Sequence swaps in a minibinder for LexA

The target is the repressor LexA from Flavobacteriaceae.

Target sequence: MNRIKEVLEDKGIKQTWLAEKLNKSYNMVNAYVQNRRQPSLELLFEIAHILNVEARDLLDVNDAVFRPKNPDSDTVNIPLIGAVACGLPTFAEEHIEAQIPIATQLVKNPSDYFLLRATGDSMNTKGIDSGDLLLIKRQQTAETGDLVLALIDDEATVKEFRHNGSTIVLKPHSTNTKHQPIILTTDFKIQGVVAEVIKM

Starting binder: DDDGKLRYFLFTTDDNLVILIEYKRVGDNLVVDLKIYYTDDDDPDNESARILLSSSRYIIPKDSLLDFVYDVLYYVYKQRQ

Predicted structure:
């Protein structure tokens, strides 16, 4: 689960030294080093700092725990749409790039959802990077704070939906300052709300 | 190779959150479930004591698992600073 033992050995650091730096008993530190217990998230980051490594260096992704197959883990295929056509989005086969399995507990009515590949950087401070997949729940309404897929002048965009009385603003969240809020006083259409972000 | 077996990581926070990252290989990708629970039990593996707070599903390339896990942990860690 963790690689604390390997990092200590590579750096020639003793467990007693680490225990002193953490203000923890030797027995507790030995439990972490031997993977009998796992440190909390906060302690993991503290250990990384003290050992002068990145926290990712303490993770062992090859030591994951096996779990028996869960029969409630059924999936359903959700279409990945290559482009949102101007006007009404369609699920014509020519626009479907792939079928992606999604857990049925997350998509109760599969026909209400589609996937769209994110492009650009207008939402990168909200964890949406170019190339990510967005799970979109089809709907024509939103609440303040929702991330929405909207059509404006037949162009698709993903922004934070905000309203203040009768005024609607689509707000970007980007490190790139060229992205500006869009104040909507005329035609626009909400195509759906981002239910999940699938990191690619 | 994993043969499509369900695997998981489990992490805890000092304020009783449990971060469960379950994943299964599907072709060249992993289907990943991120679940965050609250628990007041001493054993974070005690499933009956967990209260589900959020659940998210991701599809990632099979070679991106470490980056995904780290990004989740870093995000949760930063929210608590």
């Amino acid at each position: 689960m963790n690689r604390i033992k390997e990092v200590l050995e590579d750096k020639g650091i003793k467990q007693t030294w680490l225990a002193e730096k953490l203000n923890k008993s030797y027995n507790m530190v030995n439990a972490y080093v031997q993977n009998r217990r796992q440190p909390s998230l906060e302690l993991l980051f503290e250990i990384a700092h003290i050992l002068n490594v990145e926290a990712r260096d303490l993770l062992d992704v090859n030591d994951a725990v096996f779990r028996p197959k869960n029969p409630d883990s059924d999936t359903v295929n959700i279409p990945l749409i290559g482009a949102v056509a101007c006007g009404l989005p369609t699920f014509a086969e020519e626009h479907i790039e792939a079928q992606i399995p999604i857990a049925t507990q997350l998509v109760k009515n599969p026909s209400d959802y589609f996937l769209l590949r994110a492009t650009g950087d207008s939402m990168n401070t909200k964890g949406i990077d170019s190339g990510d997949l967005l799970l979109i729940k089809r709907q024509q309404t939103a609440e303040t704070g929702d991330l929405v897929l909207a059509l404006i002048d037949d162009e698709a965009t993903v922004k934070e939906f905000r309203h203040n009385g009768s005024t609607i603003v689509l707000k970007p969240h980007s490190t790139n300052t060229k992205h500006q809020p869009i104040i909507l006083t005329t035609d626009f259409k909400i195509q759906g709300v981002v239910a999940e972000v699938i990191k690619m | 190779d994993d043969d499509g077996k369900l695997r998981y990581f489990l992490f805890t926070t000092d304020d009783n959150l449990v971060i469960l990252i379950e994943y299964k290989r599907v072709g060249d990708n992993l289907v990943v479930d991120l679940k965050i629970y609250y628990t007041d039990d001493d054993d974070p593996d005690n499933e009956s004591a967990r209260i589900l707070l959020s659940s998210s599903r991701y599809i990632i390339p099979k070679d991106s698992l470490l980056d995904f896990v780290y990004d989740v942990l870093y995000y949760v860690y930063k929210q608590r600073q």

Every structure here is computed, and each swap's effect is inferred from how a model scores the interface, so nothing is measured.

1. What does D3Y do in the binder's opening loop? Prediction: The design ranks about the same. D3 has no stable partner, and the tyrosine only grazes target V65, although the binder shifts position. The ring apparently finds little to hold, and the starting design stays.

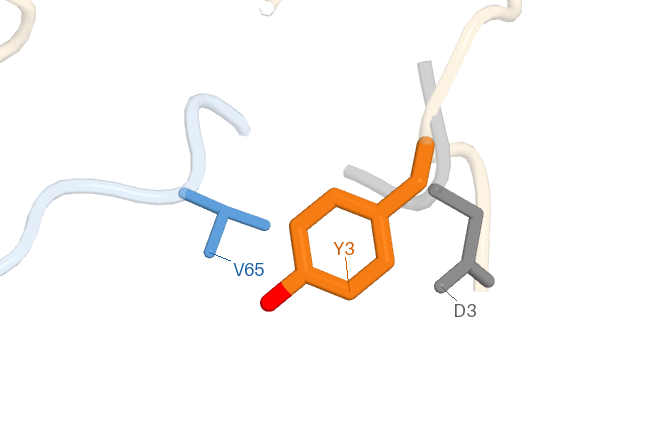
D3Y beside target V65, with the old side chain in gray, the new one in orange and the target in blue. In every panel, a dashed line is a polar contact in that particular model; only those that persist from model to model count as bonds in the text.

2. How does Y58L fare in the binder's fourth strand? Prediction: Modelled affinity is essentially unchanged. Y58 rests against target K199, while the shorter leucine makes no lasting contact. Elsewhere, binder F9 gains packing against target D60. The K199 contact seems dispensable, but the swap is not kept.

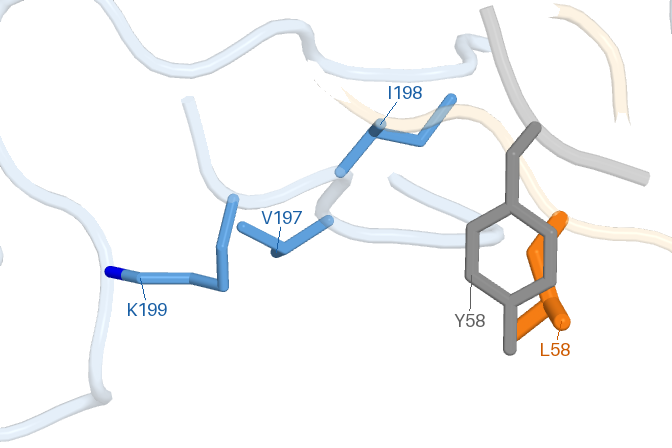
Y58L near target V197, I198 and K199.

3. What if Y8Q in the first strand joins L66M and D67L in the binder's helix? Prediction: The variant ranks worse. Originally, Y8 forms a backbone hydrogen bond with target V65 and lies against V65 and R67. Binder L66 meets target L59 and V61, and binder D67 forms a salt bridge with target R56. The model cannot place the variant reliably. Losing the ring or the negative charge could matter, but neither is tested alone.

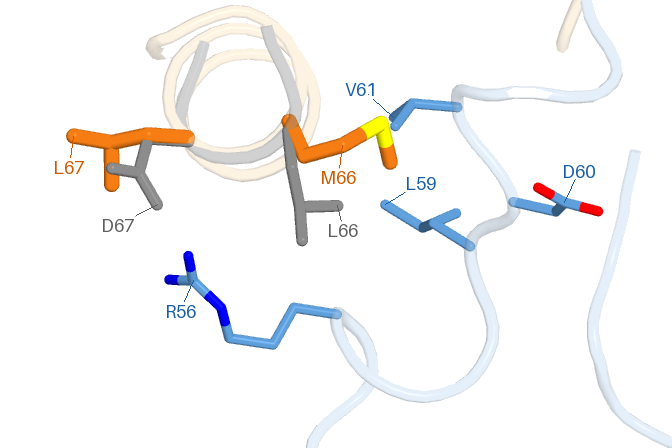
L66M and D67L with target R56, L59, D60 and V61.

4. What comes of the loop swaps K5L, L6R and E47D? Prediction: By the score, the two designs are comparable. Leucine at position 5 still touches target F66. Arginine at position 6 keeps the packing against target R67 but loses the backbone hydrogen bond, and the shorter D47 gives up a salt bridge to the same residue. These loop bonds appear expendable in this combination, which is not carried forward.

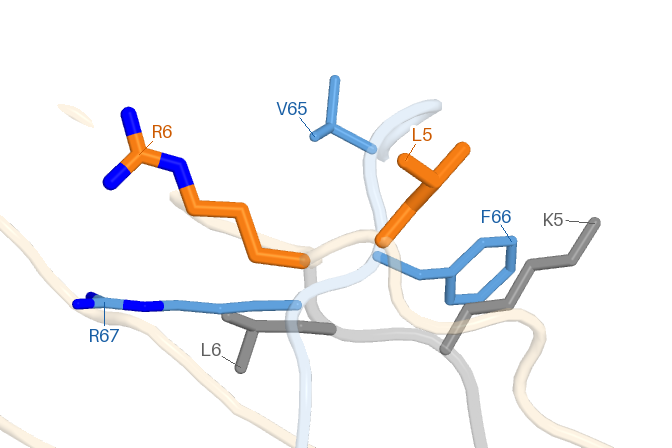
L6R and K5L alongside target V65, F66 and R67.

5. Suppose the only swap is E47W: what follows? Prediction: The design is about as likely to bind, by the model. The salt bridge to target R67 gives way to a glancing touch from tryptophan. Binder E22 also pairs with R67, which may cushion the loss. E47 stays.

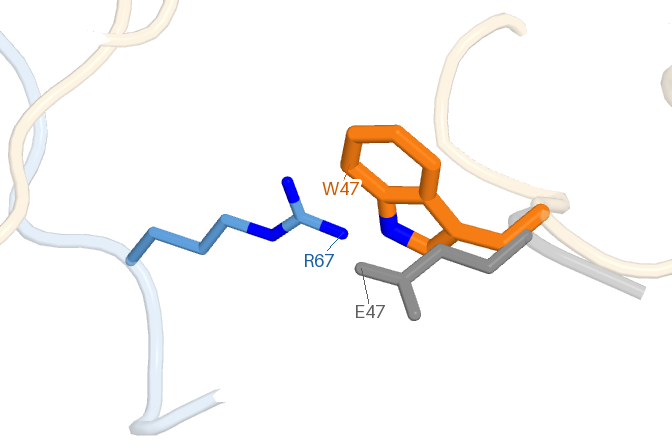
E47W next to target R67.

6. How do F11H in the first strand and V69A and R80F in the helix act together? Prediction: Expected affinity decreases sharply. Before the swaps, F11 sits against target L59, V69 brushes that same leucine, and R80 forms a salt bridge with target E42. Afterwards, no dependable pose emerges. A more polar ring, a smaller hydrophobic side chain and a lost charge pair are all plausible causes.

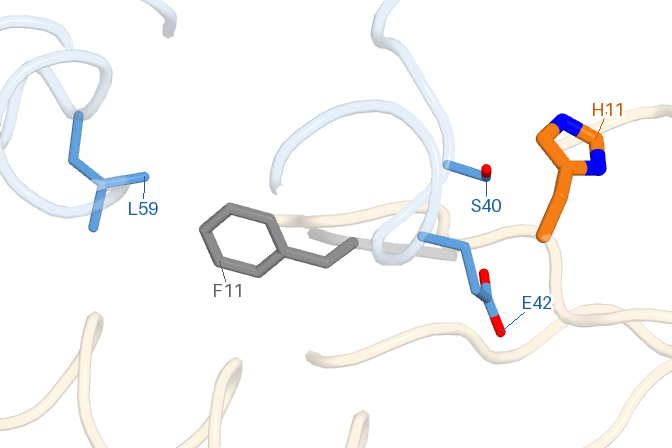
F11H with target S40, E42 and L59.

7. What happens with L66A in the helix? Prediction: The ranking hardly moves. Leucine reaches target L59 and V61, whereas alanine reaches only V61. A large side chain therefore seems optional on this part of the hydrophobic surface. The best design so far keeps L66.

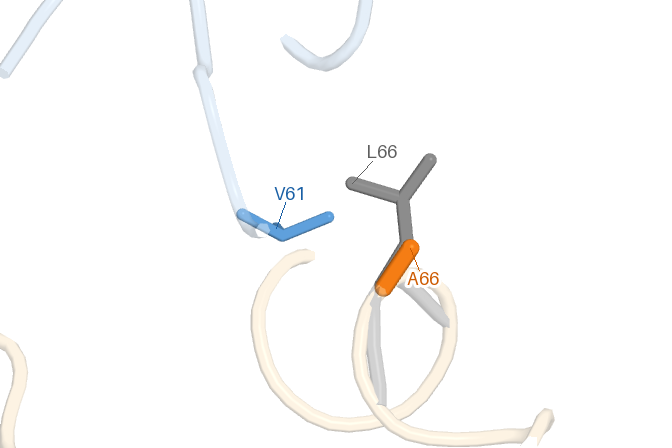
L66A beside target V61.

8. And what of S56K in the fourth strand, with L66F and Y74V in the helix? Prediction: This is about an equal predicted binder. Position 56 has no regular partner either way. F66 adds target R56 to its neighbours L59 and V61, while V74 scarcely reaches target F45, where tyrosine rested. The binder shifts, and target R67 loses its backbone bond with binder L6 and its salt bridges with binder E22 and E47. Gains may offset losses, and none of the swaps is kept.

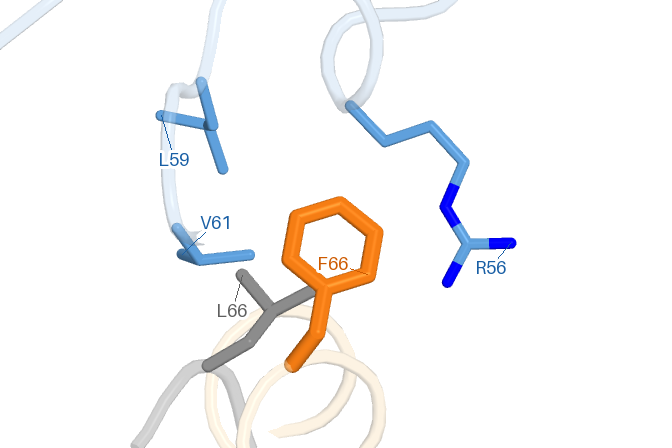
L66F among target R56, L59 and V61.

9. Where do the strand swaps T13I and E22Q lead, together with Y77K in the helix? Prediction: The variant is far inferior by the score. T13 normally contacts target L41, E22 pairs with target R67, and Y77 lies across target L41, E42 and F45. The new pose is too uncertain to read. Lysine may suit the largely hydrophobic patch poorly, though the other swaps could also contribute.

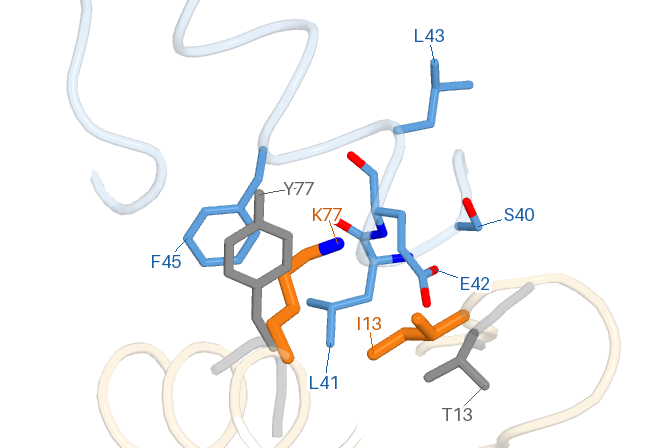
Y77K and T13I near target L41, E42 and F45.

10. What is the effect of E22D in the second strand? Prediction: The design ranks better. Aspartate keeps the salt bridge to target R67 and also packs against it, while binder K24 gains a hydrogen bond to the backbone of target S73. The same charge on a shorter side chain may seat the arginine more snugly. This becomes the best design so far.

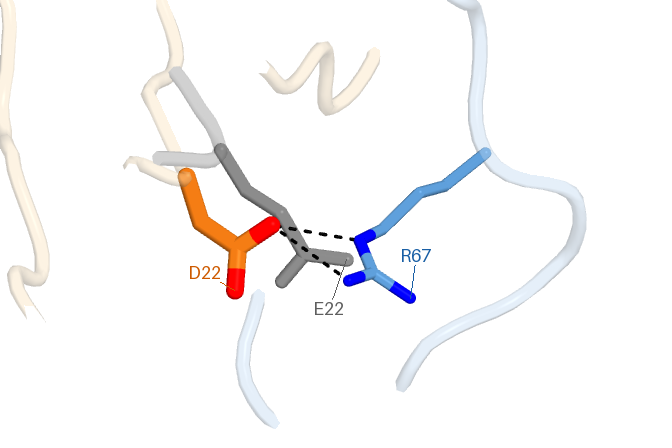
E22D next to target R67.

11. With D22 in place, what does D33Y do in the third strand? Prediction: The variant is much less likely to bind, by the model. Neither residue holds a steady target contact, so direct contacts do not explain this. The binder moves, separating its L6 from target R67, its F11 from target M1 and its K24 from target S73. The bulky ring may disturb the fit indirectly.

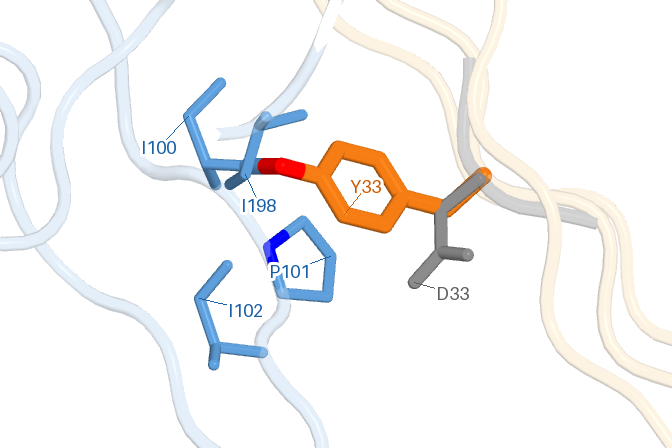
D33Y with target I100, P101, I102 and I198.

12. How about D22E and V26D in the second strand, plus Y74L in the helix? Prediction: The result is a much poorer predicted binder. Position 22 loses target R67 and position 26 loses target P101, while L74 preserves the contact with target F45. As the pose changes, binder L6, F9 and F11 part from target R67, A64 and M1, respectively. Undoing E22D may contribute, as may putting a charge in place of a hydrophobic contact.

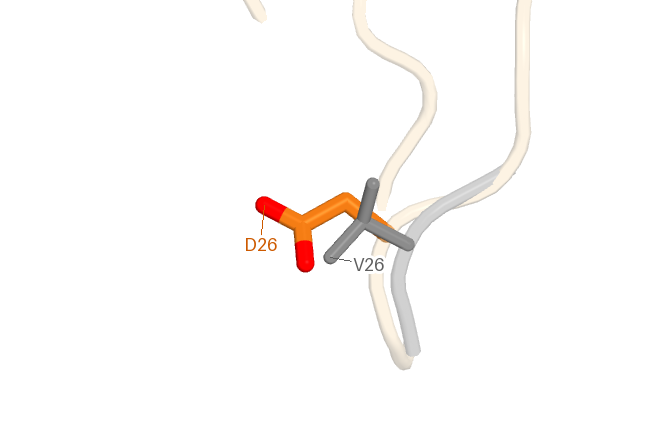
A close view of V26D on the binder.

13. What does F11M do by itself? Prediction: Computed affinity decreases steeply. In the best design so far, F11 nestles against target M1 and L59. With methionine, the model finds no convincing placement. Since both side chains are hydrophobic, the flat, rigid shape of the ring probably matters.

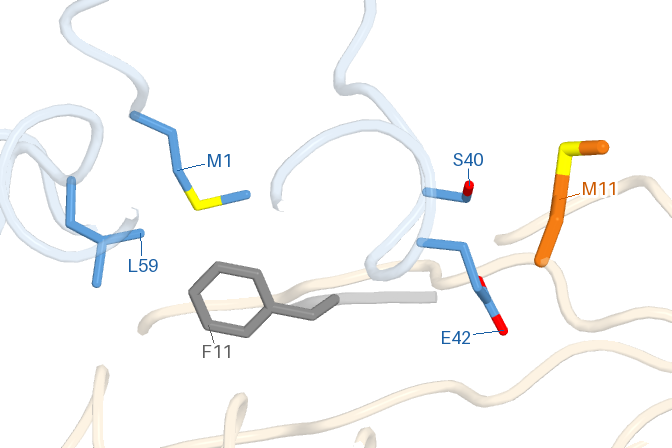
F11M near target M1, S40, E42 and L59.

14. How does the design respond to Y77F in the helix? Prediction: It ranks far worse. Tyrosine covers target L41, E42 and F45, and the variant has no trustworthy pose. Only the hydroxyl is removed, which suggests that it matters, although Y77 shows no hydrogen bond to the target that would explain why.

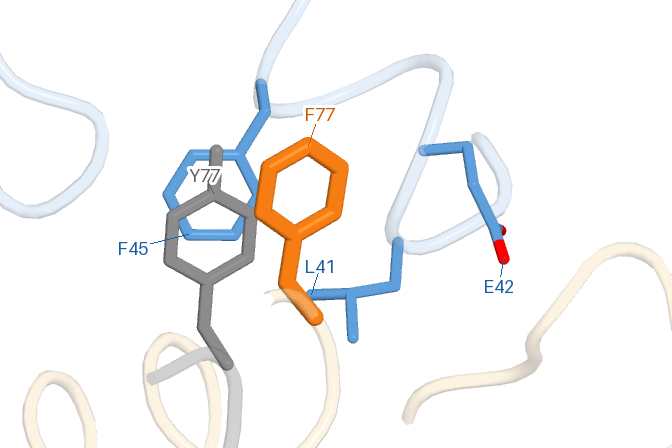
Y77F beside target L41, E42 and F45.

15. What about F11Y in the first strand? Prediction: By the score, it is greatly inferior. The packing of F11 against target M1 and L59 gives way to an uncertain pose. The added hydroxyl may crowd this nonpolar site or be costly to bury. Taken with histidine and methionine, the result suggests a need for both the shape and the nonpolar character of phenylalanine.

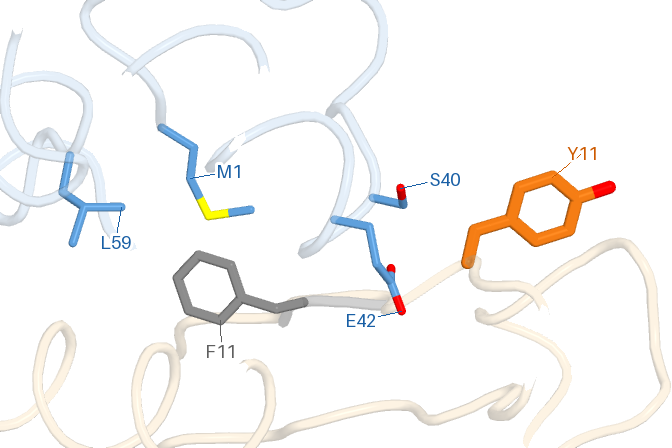
F11Y with target M1, S40, E42 and L59.

16. What follows from Y23F and K35F in the second and third strands, with Y74L in the helix? Prediction: Modelled affinity increases. F23 touches target A64 and L74 touches target F45, as the tyrosines did, and position 35 still has no steady partner. Binder Y8 gains contact with target F66, while binder K24 loses its bond to target S73. Less polar side chains may suit A64 and F45, but no single swap can take the credit. All three enter the best design so far.

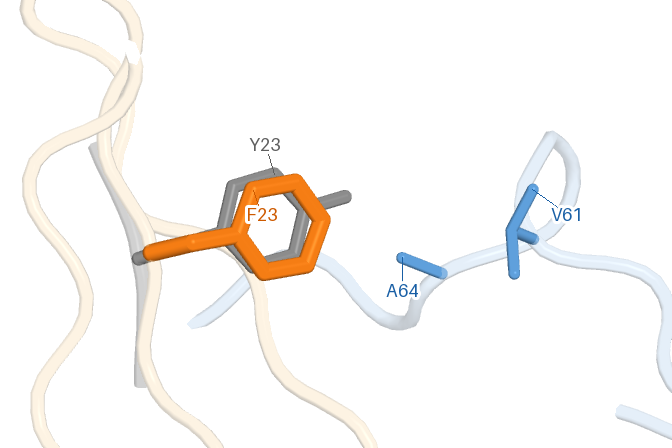
Y23F near target V61 and A64.

17. On that background, what does the loop swap E47Y bring? Prediction: The design is less likely to bind, by the model. The salt bridge to target R67 disappears, tyrosine merely skims target N70, and the binder shifts. Aspartate and tryptophan lost that bridge without a clear penalty, so the cause may lie in the new pose or the changed background. E47 is retained.

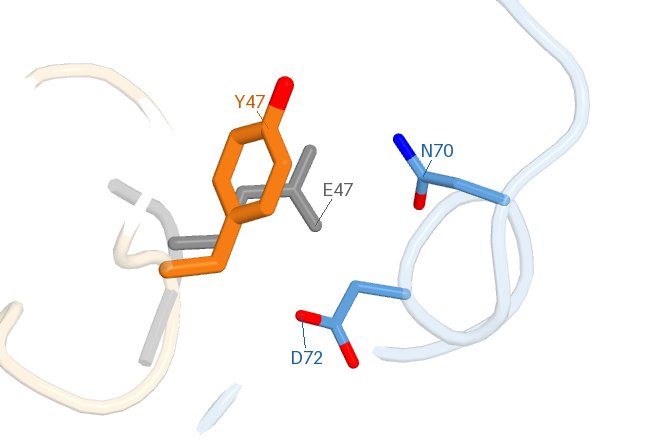
E47Y alongside target N70 and D72.

The best design overall comes from trial 16. It carries E22D, Y23F, K35F and Y74L, ranks far better than the start, and has a confidently predicted interface.

Final binder: DDDGKLRYFLFTTDDNLVILIDFKRVGDNLVVDLFIYYTDDDDPDNESARILLSSSRYIIPKDSLLDFVYDVLLYVYKQRQ

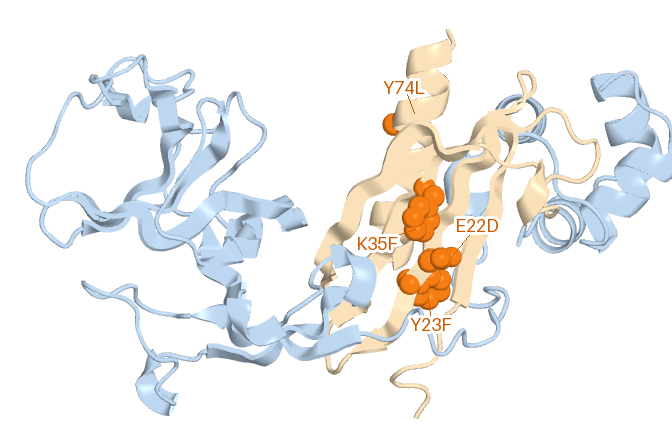
The final complex, with the target in pale blue, the binder in pale orange and the side chains from E22D, Y23F, K35F and Y74L as orange spheres.

What, then, does this target want from a binder? The predictions most clearly favor phenylalanine at binder position 11, against target L59, and tyrosine at 77, across target L41, E42 and F45. They also favor aspartate at 22, paired with target R67, and, as a group, nonpolar side chains at 23, 35 and 74.

Around these, binder L6, Y8 and T12 make backbone hydrogen bonds with target R67, V65 and L41, respectively. The helix lays Y70, L73 and V76 on the hydrophobic surface formed by target L41, F45 and L59, and its D67 and R80 pair with target R56 and E42. None of these binder positions is tested alone.

The model tolerates smaller side chains at binder positions 58 and 66. It favors avoiding even conservative swaps at 11 and 77, as well as tyrosine at 33 or 47 and, less certainly, a negative charge at 26.